The target is a tetratricopeptide repeat protein from Streptomyces.

Target sequence: MRRVSGLDPQKVRQDAAERPADVAAQSAAADLDLVGGHVDDAFGRLVDTVRVTAGDDRNKARLHLLDLFEVVGAEDPRVTAARTALARVLF

Starting minibinder: SNEAALEPLMVAAVNIVIEAEKAVARMRRTGSSTGDAKKTKKILIKALKKLMKDVEDFPFRPDQQQRRANLEKAIKEHLALVKAQ

Predicted complex (target, then binder):
Amino acid sequence: MRRVSGLDPQKVRQDAAERPADVAAQSAAADLDLVGGHVDDAFGRLVDTVRVTAGDDRNKARLHLLDLFEVVGAEDPRVTAARTALARVLF
Amino acid sequence: SNEAALEPLMVAAVNIVIEAEKAVARMRRTGSSTGDAKKTKKILIKALKKLMKDVEDFPFRPDQQQRRANLEKAIKEHLALVKAQ
């Protein structure tokens, strides 16, 4: 499992906690969750980010989440569950 | 219940939208005029049109009209996106 280069994990998590609608901060925290094997946490974070954002920021959060789905694999039941959660937020 | 019946429709929409976006990205990388690209376009257009018909036929309650609008917008946008390839 590759670590995200150049990131301070404590700083990343603190920034995300302080700024729940900051897509870059949330995406970095989600990447950290995923590298650590916390797949549902990564997906839940980005679904929550989509929920609280609008316009371009919302689309950026959604697209980052879709990138993570590709990393994990479309057939993974955690991806299936997160797609359902995303549908509830988008529609 | 009505709400329980709506959820599979919303999930189908997310899945088809994701597949349409992936296919368009592939066509932009590898060309939209190949036999495989043309077959993929036809399959996606058919799926998106069926999804639109399912949305049109669904008995949305008055408090679900924004959901209807969001679904219709997403389907129309992705239908246009696929057809443009």
């Amino acid at each position: 499992m590759r670590r995200v280069s150049g990131l301070d994990p404590q700083k990343v998590r603190q920034d995300a906690a302080e700024r729940p609608a900051d897509v870059a901060a949330q995406s970095a925290a989600a990447d950290l969750d995923l590298v650590g094997g916390h797949v549902d946490d990564a997906f839940g974070r980005l679904v929550d980010t989509v929920r609280v954002t609008a316009g371009d920021d919302r689309n950026k959060a959604r697209l980052h989440l879709l990138d993570l789905f590709e990393v994990v694999g479309a057939e993974d039941p955690r991806v299936t569950a997160a797609r359902t959660a995303l549908a509830r937020v988008l529609f | 219940s009505n709400e329980a019946a709506l959820e599979p429709l919303m999930v189908a929409a997310v899945n088809i939208v994701i597949e349409a976006e992936k296919a368009v990205a592939r066509m932009r990388r590898t060309g939209s005029s190949t036999g495989d690209a043309k077959k993929t376009k036809k399959i996606l257009i058919k799926a998106l049109k069926k999804l639109m018909k399912d949305v049109e036929d669904f008995p949305f309650r008055p408090d679900q009209q924004q959901r209807r609008a969001n679904l219709e917008k997403a389907i129309k946008e992705h239908l246009a996106l696929v057809k443009a390839q």

Every structure and every effect on binding described here was predicted by computation, and none was measured in an experiment.

The first step changed the binder's V to S at position 14, and was predicted to be strongly deleterious. V14, on the first helix, had rested against the target's A87 and F91, whereas serine reached only A87. The binder's N15 and I18 also lost touch with target R83. A small polar side chain was probably a poor match for this nonpolar patch, and the valine stayed.

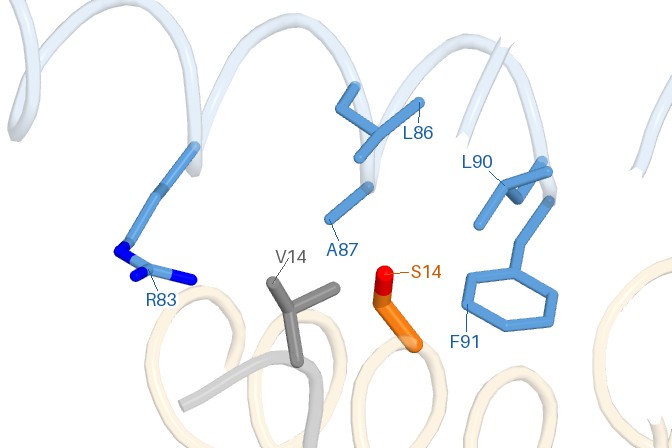
V to S at position 14 near target R83, L86, A87, L90 and F91, with the old side chain in gray, the new one in orange and target residues in blue. The close-ups each come from a single predicted structure, whose polar contacts are dashed; the text follows the consensus of the predictions, so the two can differ.

Next came R to V at position 67, on the binder's third helix, and predicted affinity was lower. Both side chains lay against F91, the last residue of the target sequence, so the contacts alone did not explain the drop. Arginine's length or charge may have mattered, and it was retained.

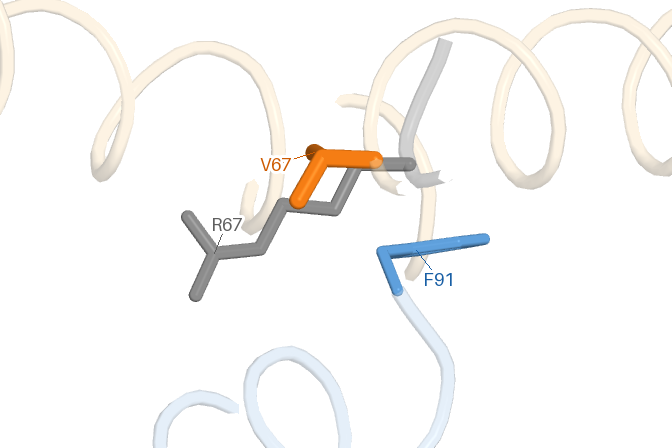
R to V at position 67, beside target F91.

The third step combined I to V at position 18 with L to Q at position 71. The pair was computed to be highly unfavorable and was dropped. I18 had touched the target's L66 and R83, and L71 had touched its F91, but the variant could not be placed on the target with confidence. A polar amide beside the aromatic ring was one possible cause, although this step could not separate the two mutations.

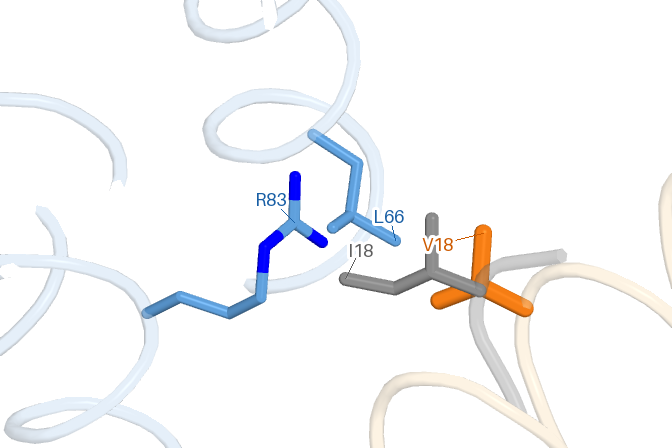
I to V at position 18, with target L66 and R83.

Three mutations followed together: E to D at position 7, M to A at position 10 and L to M at position 71. They were predicted to be beneficial. D7 preserved the salt bridge to target R88 while giving up contact with T84. A10 touched both A87 and F91 on the target, where methionine had touched only F91, and M71 stayed against that ring. The binder's R67 also gained a hydrogen bond to the F91 backbone. Smaller side chains may have let the first helix settle closer, but no single mutation could take the credit. All three were carried forward in what became the best design so far.

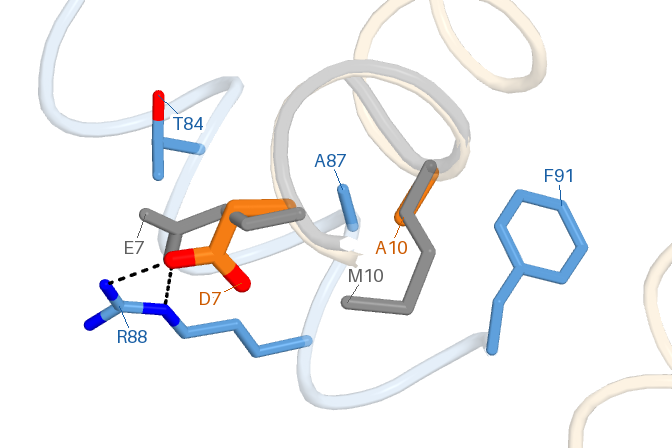
M to A at position 10 and E to D at position 7, with target T84, A87, R88 and F91.

Changing D to N at position 7 and N to D at position 70 lowered predicted affinity. The neutral N7 only grazed target R88, with which aspartate had formed a salt bridge. D70 still lay against target F91, and the binder's V14 picked up a contact with target L86. The lost charge pair was a plausible cause, as was the new acid beside a nonpolar ring. Neither mutation was kept.

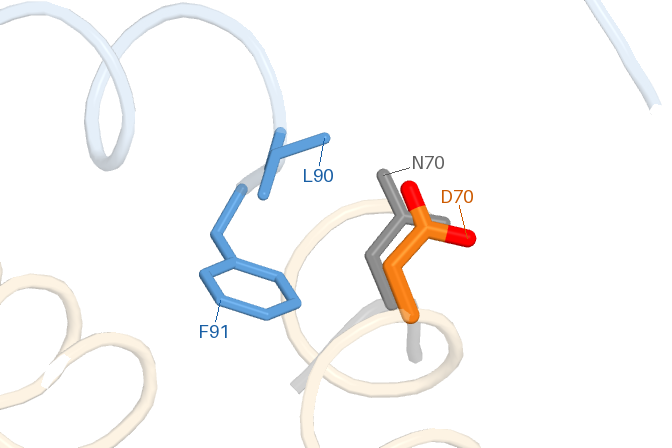
N to D at position 70, near target L90 and F91.

Step six made I to V at position 18 on its own, and it was computed to be favorable. Valine held the same contact with target L66 despite being one carbon smaller. Elsewhere, the binder's D7 gained a contact with target T84, and its V11 gained one with R83, perhaps because the helix now sat more snugly. This cast suspicion on the glutamine in step three, though the surrounding design had changed since then. V18 joined the best design so far.

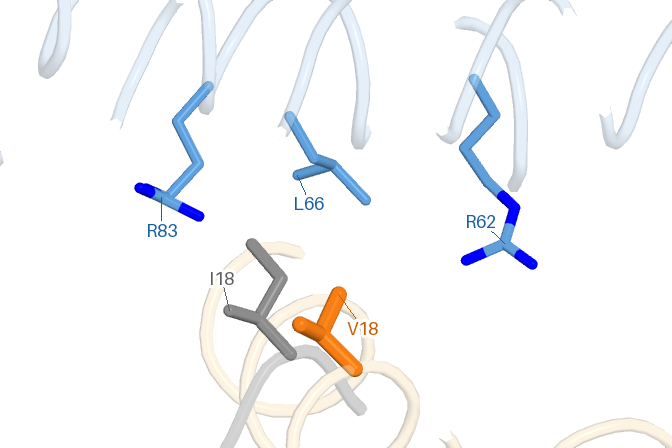
I to V at position 18, with target R62, L66 and R83.

The next variant carried N to L at position 15, E to F at position 21 and A to E at position 74. Its predicted affinity was much lower, and it was set aside. L15 touched target R83 but could not hydrogen bond to it as asparagine had. F21 gave up the salt bridge to target R62 and leaned on N59 and L63 instead. R62 now paired with the binder's E74, which still touched target F91, and also met the binder's V18. These new contacts apparently did not make up for the original polar pairings.

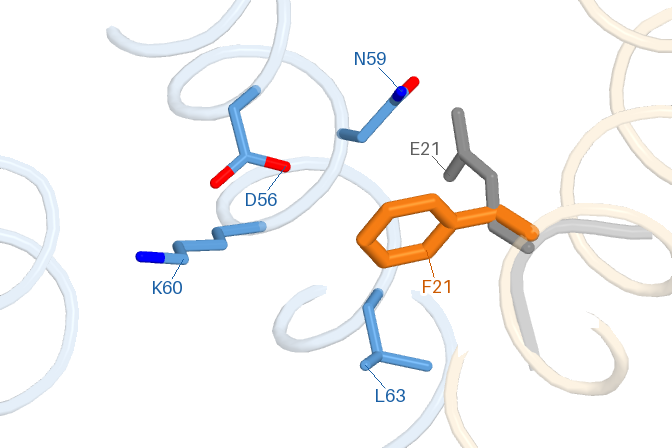
E to F at position 21 near target D56, N59, K60 and L63, with the old binder laid onto the new pose.

N to D at position 15, together with N to E at position 70, was predicted to be deleterious. D15 turned a hydrogen bond with target R83 into a salt bridge, which looked attractive on paper. However, E70 only brushed the target's L90 and F91, whereas asparagine had sat against F91. As in step five, an acid at position 70 may have been unwelcome, but again it had not been tried alone. Both asparagines stayed.

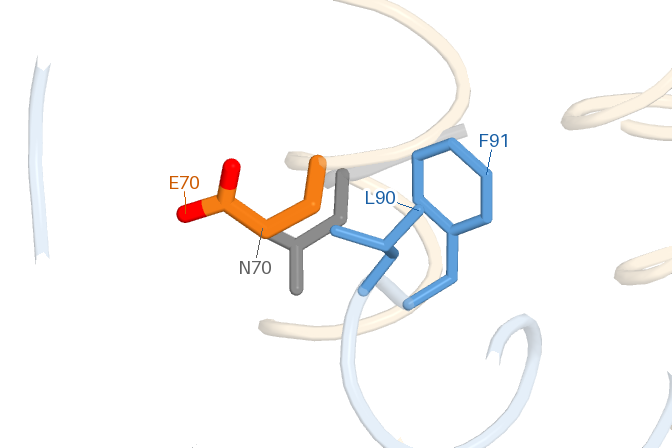
N to E at position 70, with target L90 and F91.

Step nine changed R to S at position 67, M to A at position 71 and A to K at position 74, and was computed to be very unfavorable. All three original residues had touched target F91, with R67 also hydrogen bonding to its backbone. No reliable binding pose emerged for the variant, which was discarded. Shortening two side chains and putting a long, charged one in place of alanine probably dismantled the pocket around the ring.

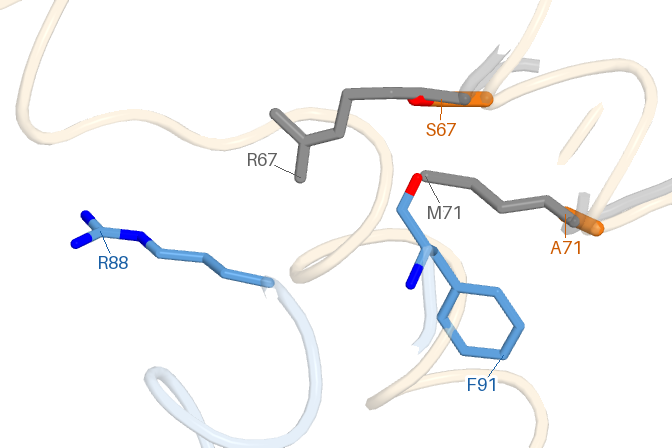
R to S at position 67 and M to A at position 71 near target R88 and F91, with the variant laid onto the earlier design's pose.

A single mutation, R to E at position 67, gave a far lower predicted affinity. Glutamate still touched target F91 but lost the hydrogen bond to its backbone, and a new one from the binder's N70 did not compensate. Arginine can donate hydrogen bonds to backbone oxygens, while a charged glutamate cannot and may be repelled by them. Since valine had also fallen short here, simply touching F91 seemed insufficient. R67 remained.

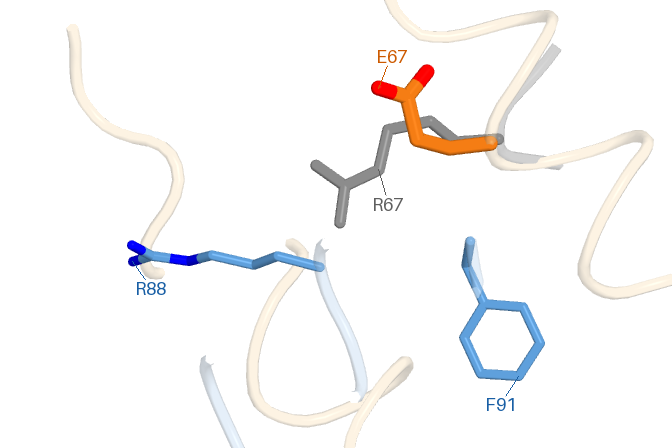
R to E at position 67, with target R88 and F91.

The combination of E to I at position 21, N to K at position 70 and M to E at position 71 was predicted to be severely deleterious. It removed the acid that had paired with target R62 and put charges at two positions that had lined target F91. The variant's pose was too uncertain for new contacts to be assigned, and it went no further. As in step three, a polar residue at position 71 coincided with the loss of a dependable pose.

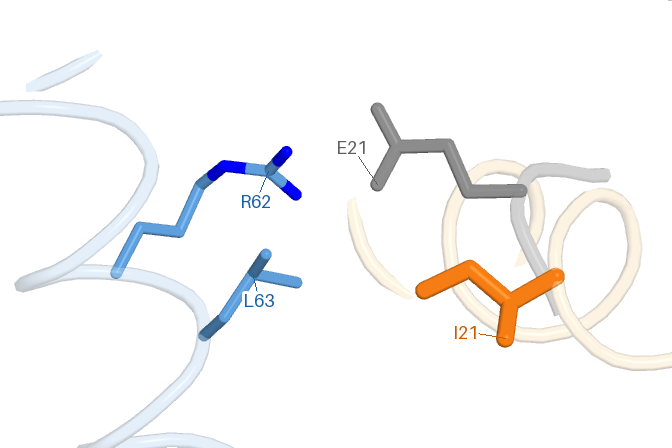
E to I at position 21 near target R62 and L63, with the variant laid onto the earlier design's pose.

Then came K to E at position 22 and R to Y at position 67, which left predicted affinity sharply lower. K22 had formed a salt bridge with target E70, while E22, now of the same charge as that partner, made no lasting contact. Y67 touched the target's R88 and F91 and hydrogen bonded to the backbone of A87 instead of F91. The binder's N70 took up a bond to the F91 backbone and its V14 reached target L90, but V11 and N15 lost target R83. Either mutation could have been responsible, and both were dropped.

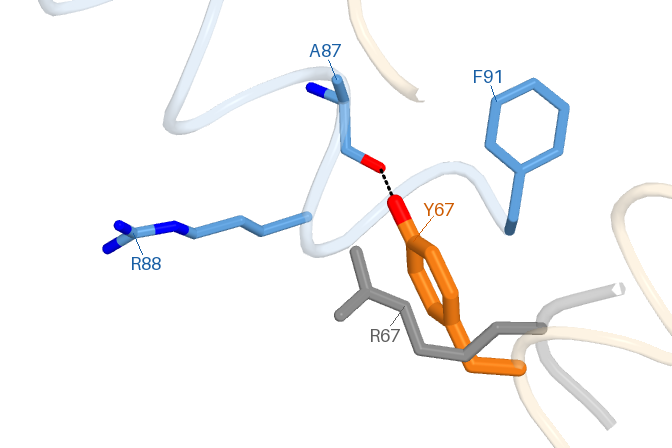
R to Y at position 67, with target A87, R88 and F91.

Step thirteen brought D to E at position 7, R to E at position 26 and A to G at position 37. It was computed to be strongly unfavorable and was not kept. E7 preserved both the contact with target T84 and the salt bridge to R88, and binder positions 26 and 37 made no consistent target contact before or after. The only contact lost was between the binder's A10 and target A87, which hardly explained so large a drop. Glycine may have weakened the binder's second helix.

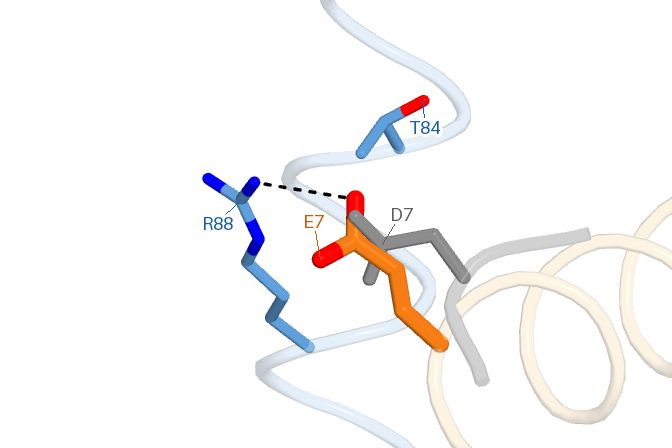
D to E at position 7, with target T84 and R88.

With V to W at position 18, E to Y at position 21 and R to L at position 67, predicted affinity was again much lower. No trustworthy pose was found, and the variant was abandoned. Tryptophan may have been too bulky for the spot where valine met target L66. The other two mutations removed the side chains that had supplied the salt bridge to target R62 and the hydrogen bond to the F91 backbone, so there were several possible causes.

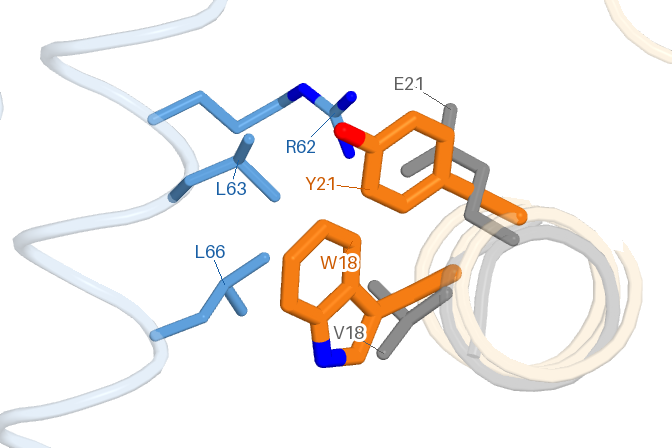
V to W at position 18 and E to Y at position 21 near target R62, L63 and L66, with the variant laid onto the earlier design's pose.

A to V at position 13 and V to L at position 14 were tried together and predicted to be beneficial. V13 offered target F91 a larger nonpolar side chain than alanine had. L14 kept the contact with target A87 and exchanged F91 for L86. The binder's V11 and N15 lost their contacts with target R83, which suggested that those were dispensable. Fuller coverage of the hydrophobic patch was the likely advantage, and both mutations became part of the best design so far.

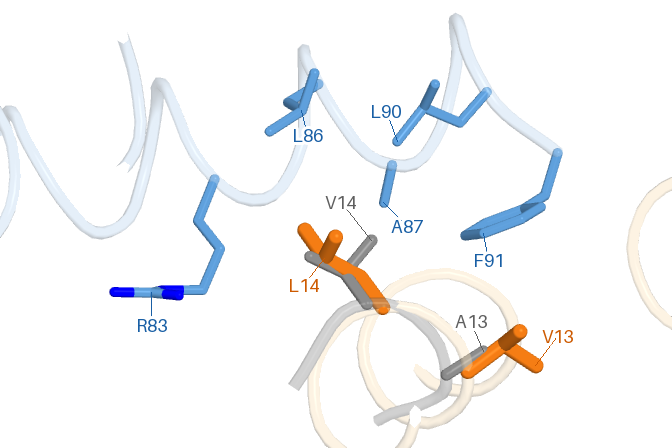
V to L at position 14 and A to V at position 13, with target R83, L86, A87, L90 and F91.

Step sixteen, D to Y at position 7 with N to V at position 70, was computed to be unfavorable. Tyrosine lay against target R88 and hydrogen bonded to it, but the salt bridge and the contact with T84 were gone. V70 touched target F91, as asparagine had. The result echoed step five in hinting that position 7 needed its charge, although position 70 had changed both times. The pair was not adopted.

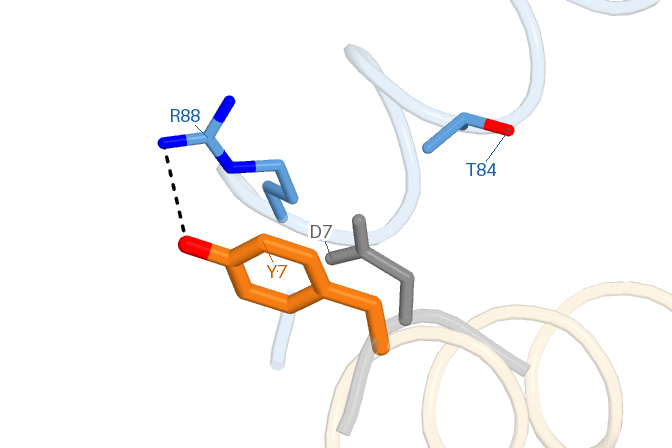
D to Y at position 7, with target T84 and R88.

D to E at position 7 and A to K at position 10 gave a lower predicted affinity. E7 kept the same ties to target T84 and R88, and K10 touched target A87 and F91 just as alanine had. However, the binder's R67 lost its hydrogen bond to the F91 backbone. That bond had first appeared when positions 7 and 10 were shortened, so longer side chains there may have disturbed the fit. D7 and A10 stayed.

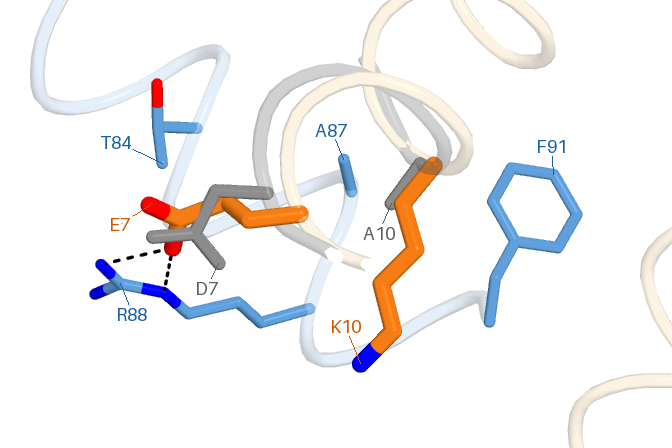
A to K at position 10 and D to E at position 7, with target T84, A87, R88 and F91.

The best design overall was the one from step fifteen, with a confidently modelled interface and a predicted affinity far higher than that of the start. It carried six mutations: E to D at position 7, M to A at 10, A to V at 13, V to L at 14, I to V at 18 and L to M at 71.

Final minibinder: SNEAALDPLAVAVLNIVVEAEKAVARMRRTGSSTGDAKKTKKILIKALKKLMKDVEDFPFRPDQQQRRANMEKAIKEHLALVKAQ

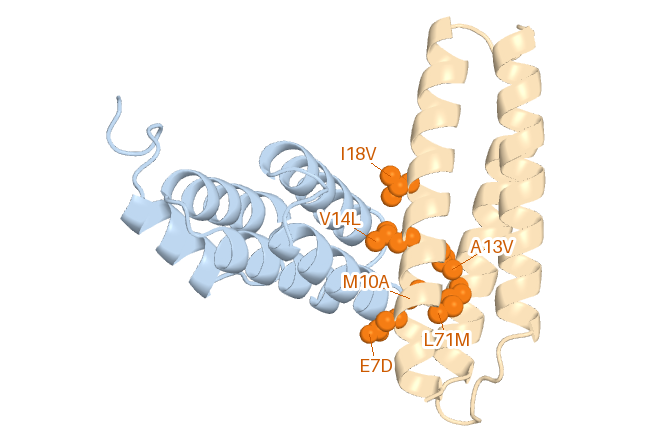
The whole final complex, with the target in pale blue, the binder in pale orange and the side chains that differ from the start as orange spheres.

For this target, the predictions favored a binder that enclosed F91 between two helices, using A10 and V13 on one side and R67, N70, M71 and A74 on the other. Arginine at position 67 had the most direct support, since both single replacements lowered predicted affinity. Along the binder's first helix, they favored nonpolar side chains of carefully matched size: V11 on target T84, L14 on L86 and A87, and a compact V18 on L66. Three salt bridges flanked this surface, joining the binder's D7, E21 and K22 to the target's R88, R62 and E70, respectively.

The clearest things to avoid were serine at position 14 and valine or glutamate at 67. The predictions also went against variants that broke those salt bridges, put polar residues at 71 or charges at 70 and 74, or added bulk at 10 or 18, though these changes were only ever tried alongside other mutations.